# Fitting a nanobody to the strands of a fungal cytochrome P450

The site on this target, a Botryosphaeriaceae protein annotated as a cytochrome P450, poses a mixed chemical problem. Its strands display aromatic and aliphatic side chains beside acidic residues and exposed backbone, so a binder has to cover greasy surface without stranding polar groups.

Target sequence: MKFSLSFTPVTLALVHHVTAAAIKPRADGFKLYAYGHDLSEGLDVFLADGVAYAGKQAPSNASSVSNITLSTADSESGTWTVTTDSGDTFNWGIASSGSALETVGVANSSSSMNTTGFGLYGAWAYHLSDAGEIEMNYRAVSTGVDDLYVIKWAPSATVDDSALLINLRTASPVPITDKNKNRNRH

Starting nanobody: EVQVVESGGGLVQPGGSLRLSCAASGFTLSSSELIIGWYRQAPGNQHERVAIITNDGLTRYPDSVKGRFTISRDNAKNTGYLQMNSLKSEDTAVYYCATGTIVGGKVSDDYWGQGTQVTVSS

In silico complex, binder last:
Amino acid sequence: MKFSLSFTPVTLALVHHVTAAAIKPRADGFKLYAYGHDLSEGLDVFLADGVAYAGKQAPSNASSVSNITLSTADSESGTWTVTTDSGDTFNWGIASSGSALETVGVANSSSSMNTTGFGLYGAWAYHLSDAGEIEMNYRAVSTGVDDLYVIKWAPSATVDDSALLINLRTASPVPITDKNKNRNRH
Amino acid sequence: EVQVVESGGGLVQPGGSLRLSCAASGFTLSSSELIIGWYRQAPGNQHERVAIITNDGLTRYPDSVKGRFTISRDNAKNTGYLQMNSLKSEDTAVYYCATGTIVGGKVSDDYWGQGTQVTVSS
């Protein structure tokens, strides 16, 4: 059943809101999956050593690997919180180093990353630039291991032979064969 | 039929405020698929976007208006808004509301209003 006893809680809300409200917002989180014409199938997005990967296995040299759940921390700025398996939280971000392929992953207090402008259009992840332009410039770079890619961002949207065009989506790669009202939308 | 109609323009002194409205008909802003932009055009200039709000509530502003202009939407009323504070003479322009969807990874601004004049003059 439920343990609503701890949240009957008119009294609890009056006392508790000073501290507990800052931790609550992950109840409706989402996952990301990478899709692309050149990928064999949709791939789970996960974190290894603060860097976003798409794949079926962890990179062999990573010190820390985690599944992630994302949630919207602030919809107006477009800030996404990343929650790891350990329960630690970070901001989703794109590096701004000036590289043709920027690192995608999580920001910490010393990180030089853009952590704003992230949103969803249906199941599709977009980024809204500072200039107000919608962008979908994610790439997958092969690690040399089958079905294991580093996720990157191409600021100029140029084609690079080493980086596969992908989209990040909230839709799982497992197809739904039964009718569930909206499944016939692609 | 699908329409957007702007209102709320007028003559105002420098430092004053106006709120523009963008009323939609023939479709609903409550759709998670609609994006709203406010644009302006002064004589002799190209259109300048001064605010955008996405389907899920993200906003962006150019530096020229950031901190002074605020875009919002009330989907229950099928209406978008532009609150303009601390107005300057260089804000004088015809202001347009546009609505659209994301097509091919870009915003398609499909429906534009006729515009509303804002004049900032002492």

Numbering runs sequentially along each chain, without an antibody scheme. Every structure and every change in binding here is a computational prediction, unconfirmed by measurement.

At the start, the binder's CDR2 lies against target L120, Y121, Y126 and L128, CDR3 reaches target I134, and framework R49 forms a salt bridge with target E133. Each design is made from the best one so far, its parent.

## E33Y

Compared with the starting nanobody, E33Y ranks higher for predicted binding. This CDR1 residue keeps its backbone hydrogen bond and packing with target Y121, and the tyrosine also reaches target G122 as the pose shifts. The gain could come from the ring or from removing a charge beside an aromatic surface. E33Y is carried forward.

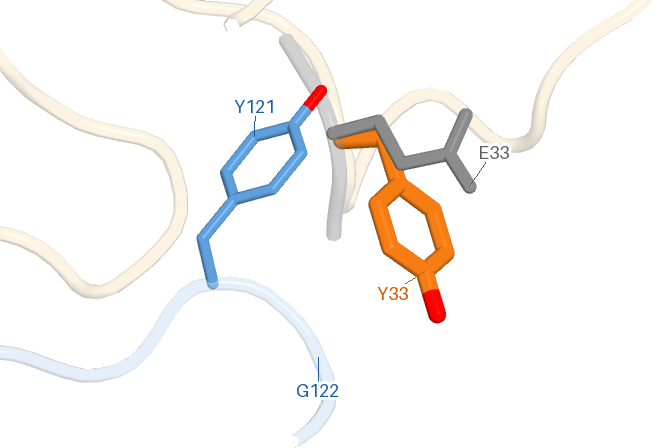
E33Y beside target Y121 and G122, with the old binder laid onto the new pose, the old side chain gray, the new one orange and target residues blue. Each close-up shows one of several predicted models, with close polar atoms joined by dashes; a bond that most other predictions lack is treated as absent in the text.

## D56R and A98V

In the model, binding falls far below the parent's after D56R and A98V. In CDR2, D56 hydrogen-bonds to target Y126 and the L120 backbone, while binder A98 has no steady contact. The variant cannot be placed reliably. Arginine may be too large here, but the two replacements cannot be separated.

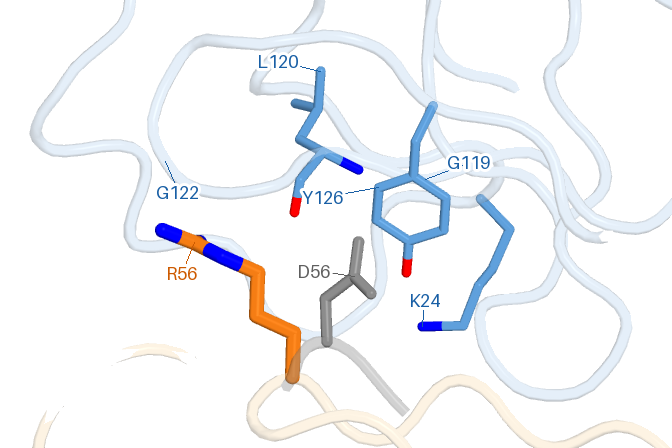
D56R with target K24, G119, L120, G122 and Y126.

## N55D

N55D is predicted to be strongly unfavorable for binding. The asparagine hydrogen-bonds to the backbone of target L120 and rests on Y121, whereas aspartate only grazes target K24 and Y121. The pose shifts, and binder D56, L58 and T59 lose packing contacts. Probably the amide is needed as a hydrogen-bond donor, a role a carboxylate cannot fill.

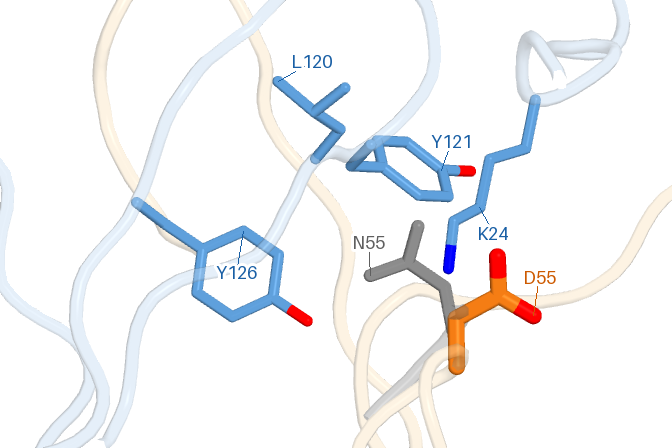
N55D with target K24, L120, Y121 and Y126.

## Y61N

One would expect the Y61N design to bind about as tightly as its parent. Neither residue holds a steady contact with the target. The pose adjusts, bringing binder I52 onto target L128 while binder T59 loses its packing against target E76, apparently an even trade. The parent stays.

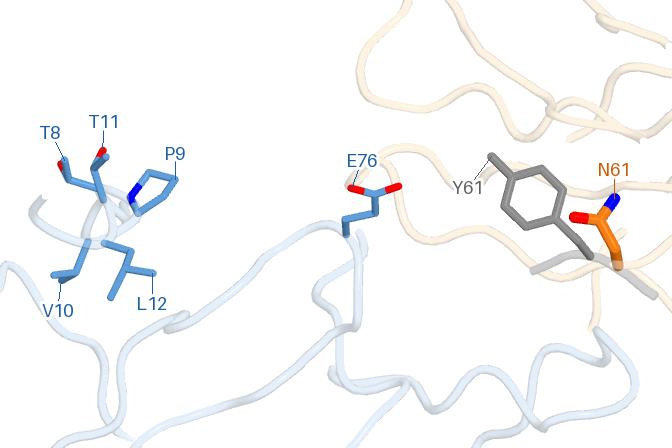
Y61N with target E76 and the stretch from T8 to L12.

## R60M

With R60M, predicted affinity is far lower than the parent's. The arginine lies along target L128, D130 and G132 and hydrogen-bonds to the backbone of L128 and S129. With methionine, no dependable pose emerges. It offers a long, flexible chain but neither donors nor charge, which suggests that this acidic turn needs the guanidinium group.

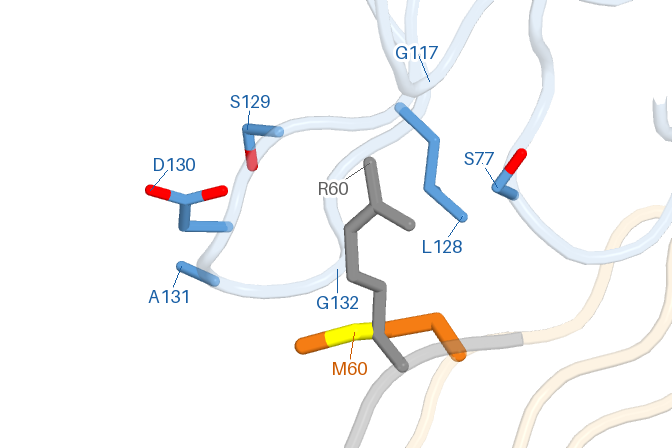
R60M with target L128, S129, D130 and G132.

## D56W

Set against the parent, D56W ranks far lower for modelled binding. Tryptophan gives up the hydrogen bonds to target L120 and Y126 and lies instead against target P25, T72, S75, G119 and L120. The binder moves, and its L58 leaves target F118 and Y126. The indole seems to find room only by unseating CDR2.

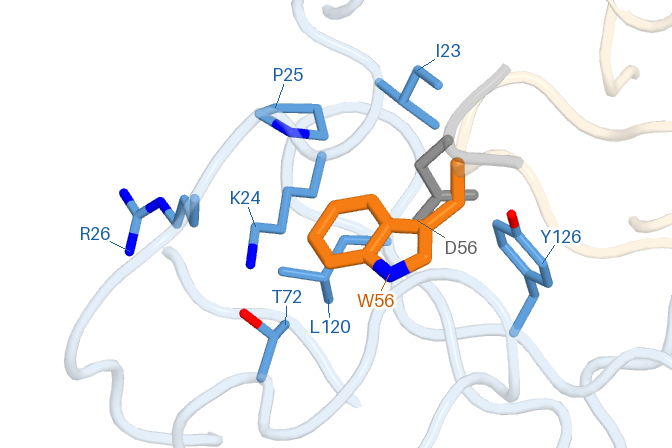
D56W with target P25, T72, L120 and Y126, the old binder laid onto the new pose.

## G100F and T101M

Computed binding moves upward after G100F and T101M in CDR3. Position 100 has no steady target contact before or after, and position 101 only brushes target Y121. In the shifted pose, however, binder I102 gains packing on target W124 and Y126, and binder I52 on target L128. Meanwhile binder L58 leaves target Y126, and binder T59 leaves target E76.

The benefit may therefore be indirect, through the shape of the loop. Neither replacement can be credited alone, and both are carried forward.

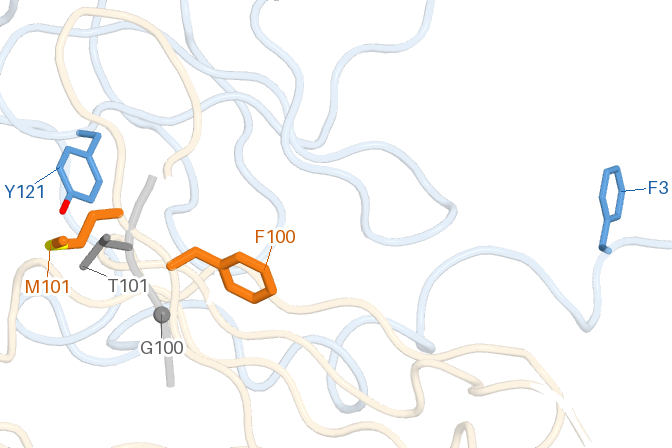
G100F and T101M with target F3 and Y121.

## D56N

D56N is predicted to be neutral for binding. Asparagine keeps the hydrogen bond to the target L120 backbone, and both it and binder N55 gain bonds to target Y126. The negative charge looks dispensable, yet the added bonds bring no clear benefit, so D56 stays.

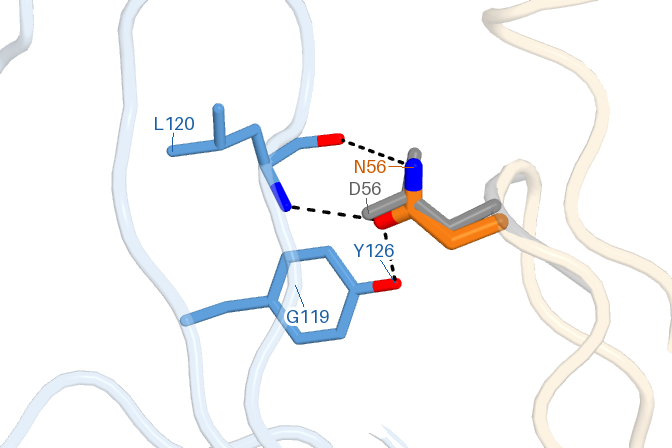
D56N with target G119, L120 and Y126.

## G105L

The G105L design would be expected to bind more weakly than the parent. This CDR3 glycine skims target W124, M136 and N167. Leucine settles against target L165 and N167, and the pose shifts, adding contacts elsewhere too. Those gains do not explain the loss; perhaps the loop needs glycine's backbone freedom.

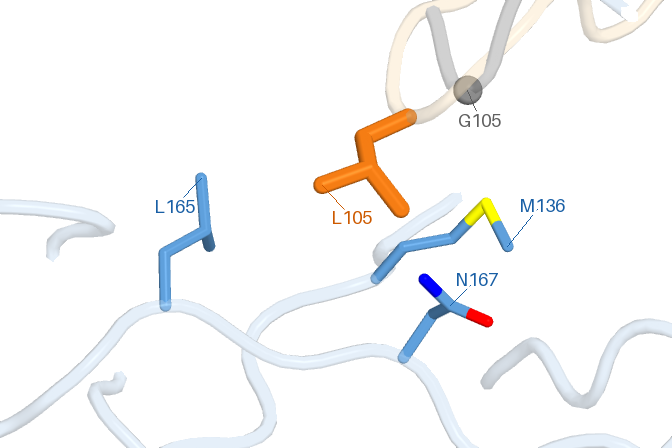
G105L with target M136, L165 and N167, the old binder laid onto the new pose.

## M101R

For M101R, modelled affinity is similar to the parent's. Both side chains make only glancing contact with target Y121, so the position seems peripheral enough to accept a charge. The parent keeps its methionine.

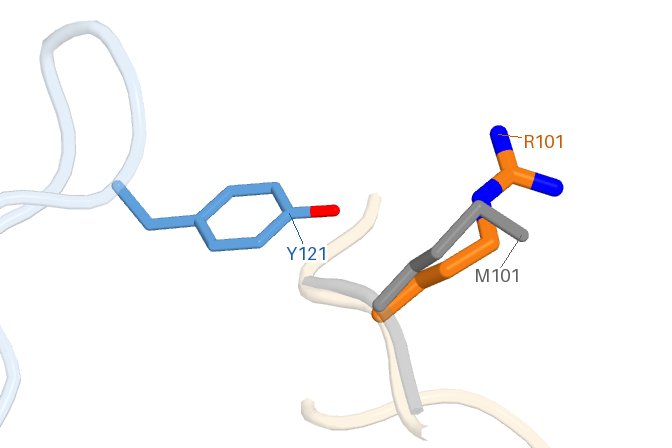
M101R beside target Y121.

## T54F

Next to the parent, T54F ranks far lower for predicted binding. The threonine hydrogen-bonds to target Y126 and fits against both Y126 and L128. With phenylalanine, the model finds no convincing placement. Loss of the hydroxyl, crowding by the ring, or both could be responsible.

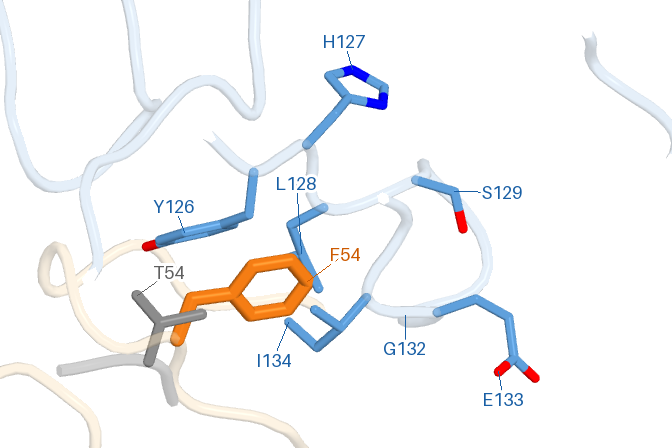
T54F laid onto the parent's pose, with target Y126, L128 and I134.

## D110G

According to the model, binding rises after D110G. Neither aspartate nor glycine at this CDR3 position touches the target steadily, so the contacts offer no explanation. Removing a negative charge may help against an acidic site, or glycine may relax the loop. D110G joins the parent.

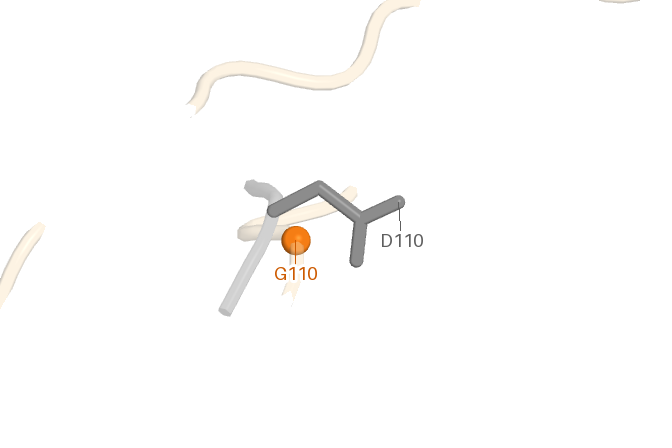
D110G, with no target residue close enough to be drawn.

## R60K and I102L

Together, R60K and I102L are computed to be very unfavorable for binding. Lysine keeps the salt bridge to target D130 but loses arginine's hydrogen bonds to the backbone of target L128 and S129. Leucine stays on target Y121, gaining a backbone hydrogen bond there and contact with I134, but gives up target W124, Y126 and M136 as the pose shifts.

Either loss could matter. The first would agree with R60M, though this design does not isolate it.

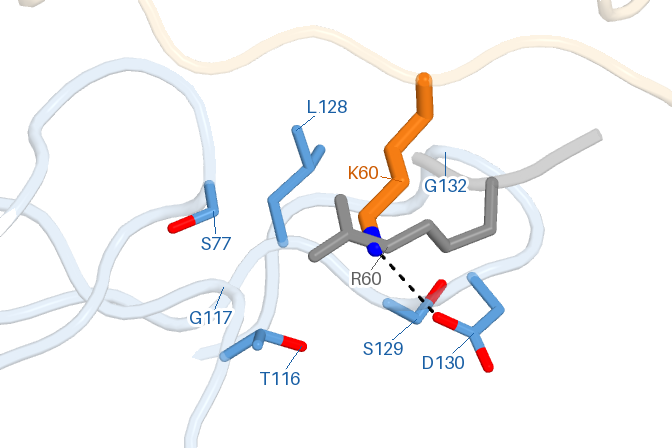
R60K with target L128, S129, D130 and G132.

## D56G

One would expect D56G to leave binding about where the parent has it. Glycine loses the hydrogen bonds to target L120 and Y126, while binder N55 picks up a bond to target Y126 and binder L58 meets target S77. Neighbors may compensate, and the earlier trouble at position 56 looks more like excess bulk than lost bonds. D56 is retained.

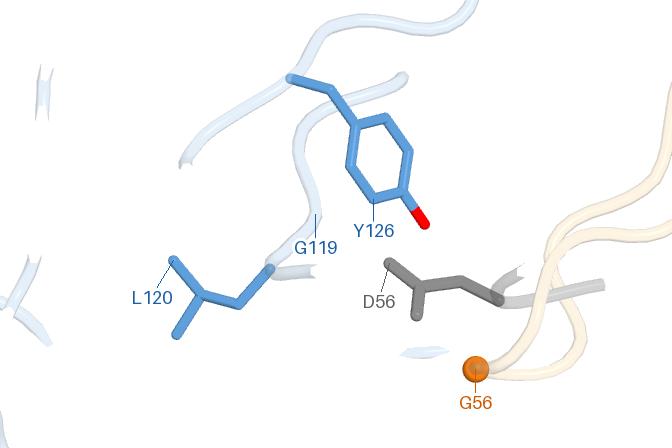
D56G with target G119, L120 and Y126.

## Y33L

Predicted affinity with Y33L is much the same as the parent's. Leucine preserves the backbone hydrogen bond to target Y121 and adds packing against it. An aromatic ring thus appears unnecessary at binder position 33, although Y33 stays.

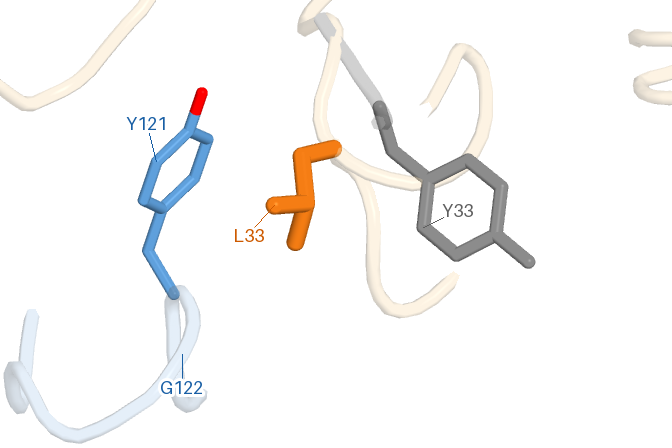
Y33L with target Y121 and G122.

## I52Y

Against the parent, I52Y ranks far lower for computed binding. This CDR2 isoleucine nestles among target L128, G132 and I134, and the tyrosine design has no trustworthy pose. A compact hydrophobic space probably cannot take the longer ring and its hydroxyl.

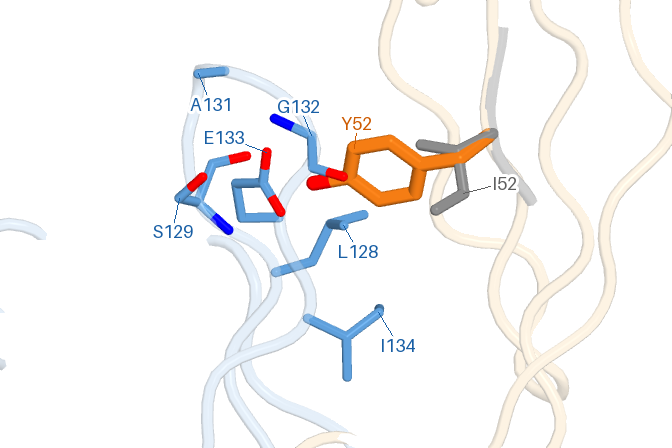
I52Y laid onto the parent's pose, with target L128, G132 and I134.

## Y33N and D56N

Modelled binding moves neither clearly up nor down after Y33N and D56N. Binder N33 keeps the backbone bond to target Y121 and packs against it. Binder N56 keeps the bonds to target L120 and Y126, and binder N55 gains one to that tyrosine.

With tyrosine, leucine and, in this pair, asparagine all serving at position 33, the E33Y gain plausibly comes from removing glutamate. The parent is unchanged.

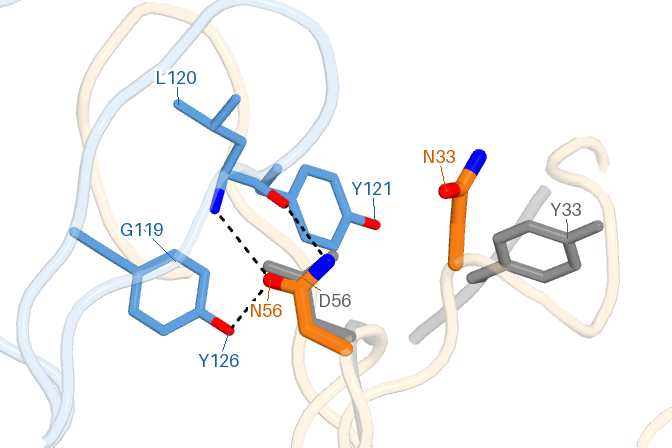
Y33N and D56N with target G119, L120, Y121 and Y126.

## G105S

G105S is predicted to be unfavorable for binding. Serine turns glycine's light touch on target N167 into a hydrogen bond, but binder I102 loses its packing on target W124. Since a small polar side chain and a larger greasy one both do worse, glycine probably permits a loop shape that they disturb.

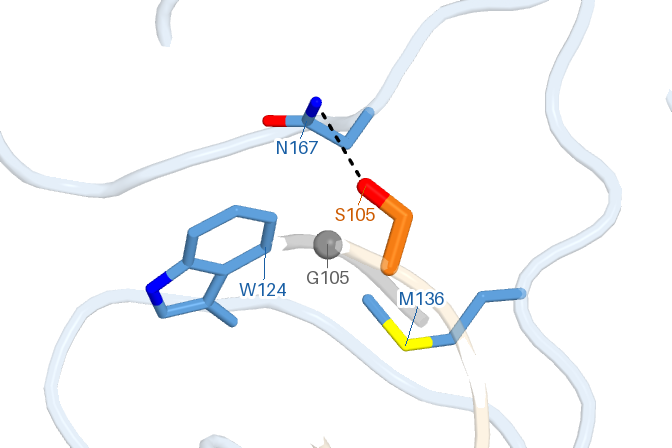
G105S with target W124, M136 and N167.

## What this target wants from a binder

The best design carries E33Y, G100F, T101M and D110G. It ranks far above the start for predicted binding, and its interface is modelled with confidence.

Final nanobody: EVQVVESGGGLVQPGGSLRLSCAASGFTLSSSYLIIGWYRQAPGNQHERVAIITNDGLTRYPDSVKGRFTISRDNAKNTGYLQMNSLKSEDTAVYYCATFMIVGGKVSDGYWGQGTQVTVSS

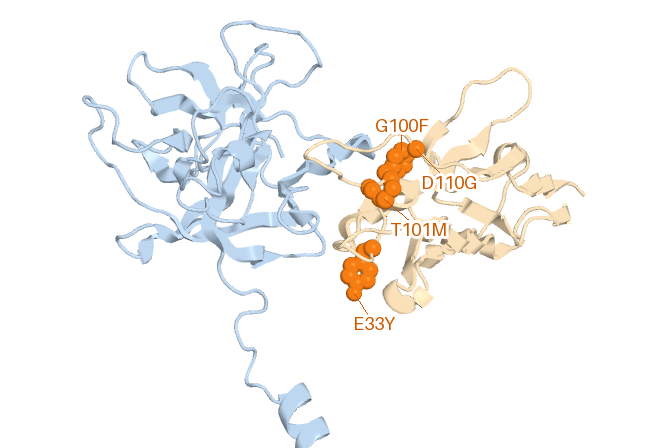
The final complex, with the target pale blue, the binder pale orange and the replacements E33Y, G100F, T101M and D110G as orange spheres.

The predictions favor keeping the core of CDR2 as it is. That means a compact hydrophobe at binder I52 against target L128 and I134, and a small hydroxyl-bearing residue at binder T54 against target Y126. It also means an amide at binder N55 for the target L120 backbone, and arginine at position 60 for the backbone and charge of the turn around target D130. The single replacement tried at each of these positions costs a great deal of predicted binding.

Around that core, binder I102 covers target Y121, W124, Y126 and M136, though it is never replaced alone. Binder I35, R49, L58 and V107 also make contacts but are untested. Glycine is preferred at position 105. There is more latitude at position 33, which accepts varied neutral residues, at 56, which accepts small ones, and at 101, which takes methionine or arginine.

The predictions argue against bulk at binder positions 52, 54 and 56, against acidic residues at 33, 55 and perhaps 110, and against giving up R60. They favor preserving the close fit and backbone hydrogen bonds of CDR2 while seeking gains in CDR1 and CDR3, including at residues that hardly meet the target.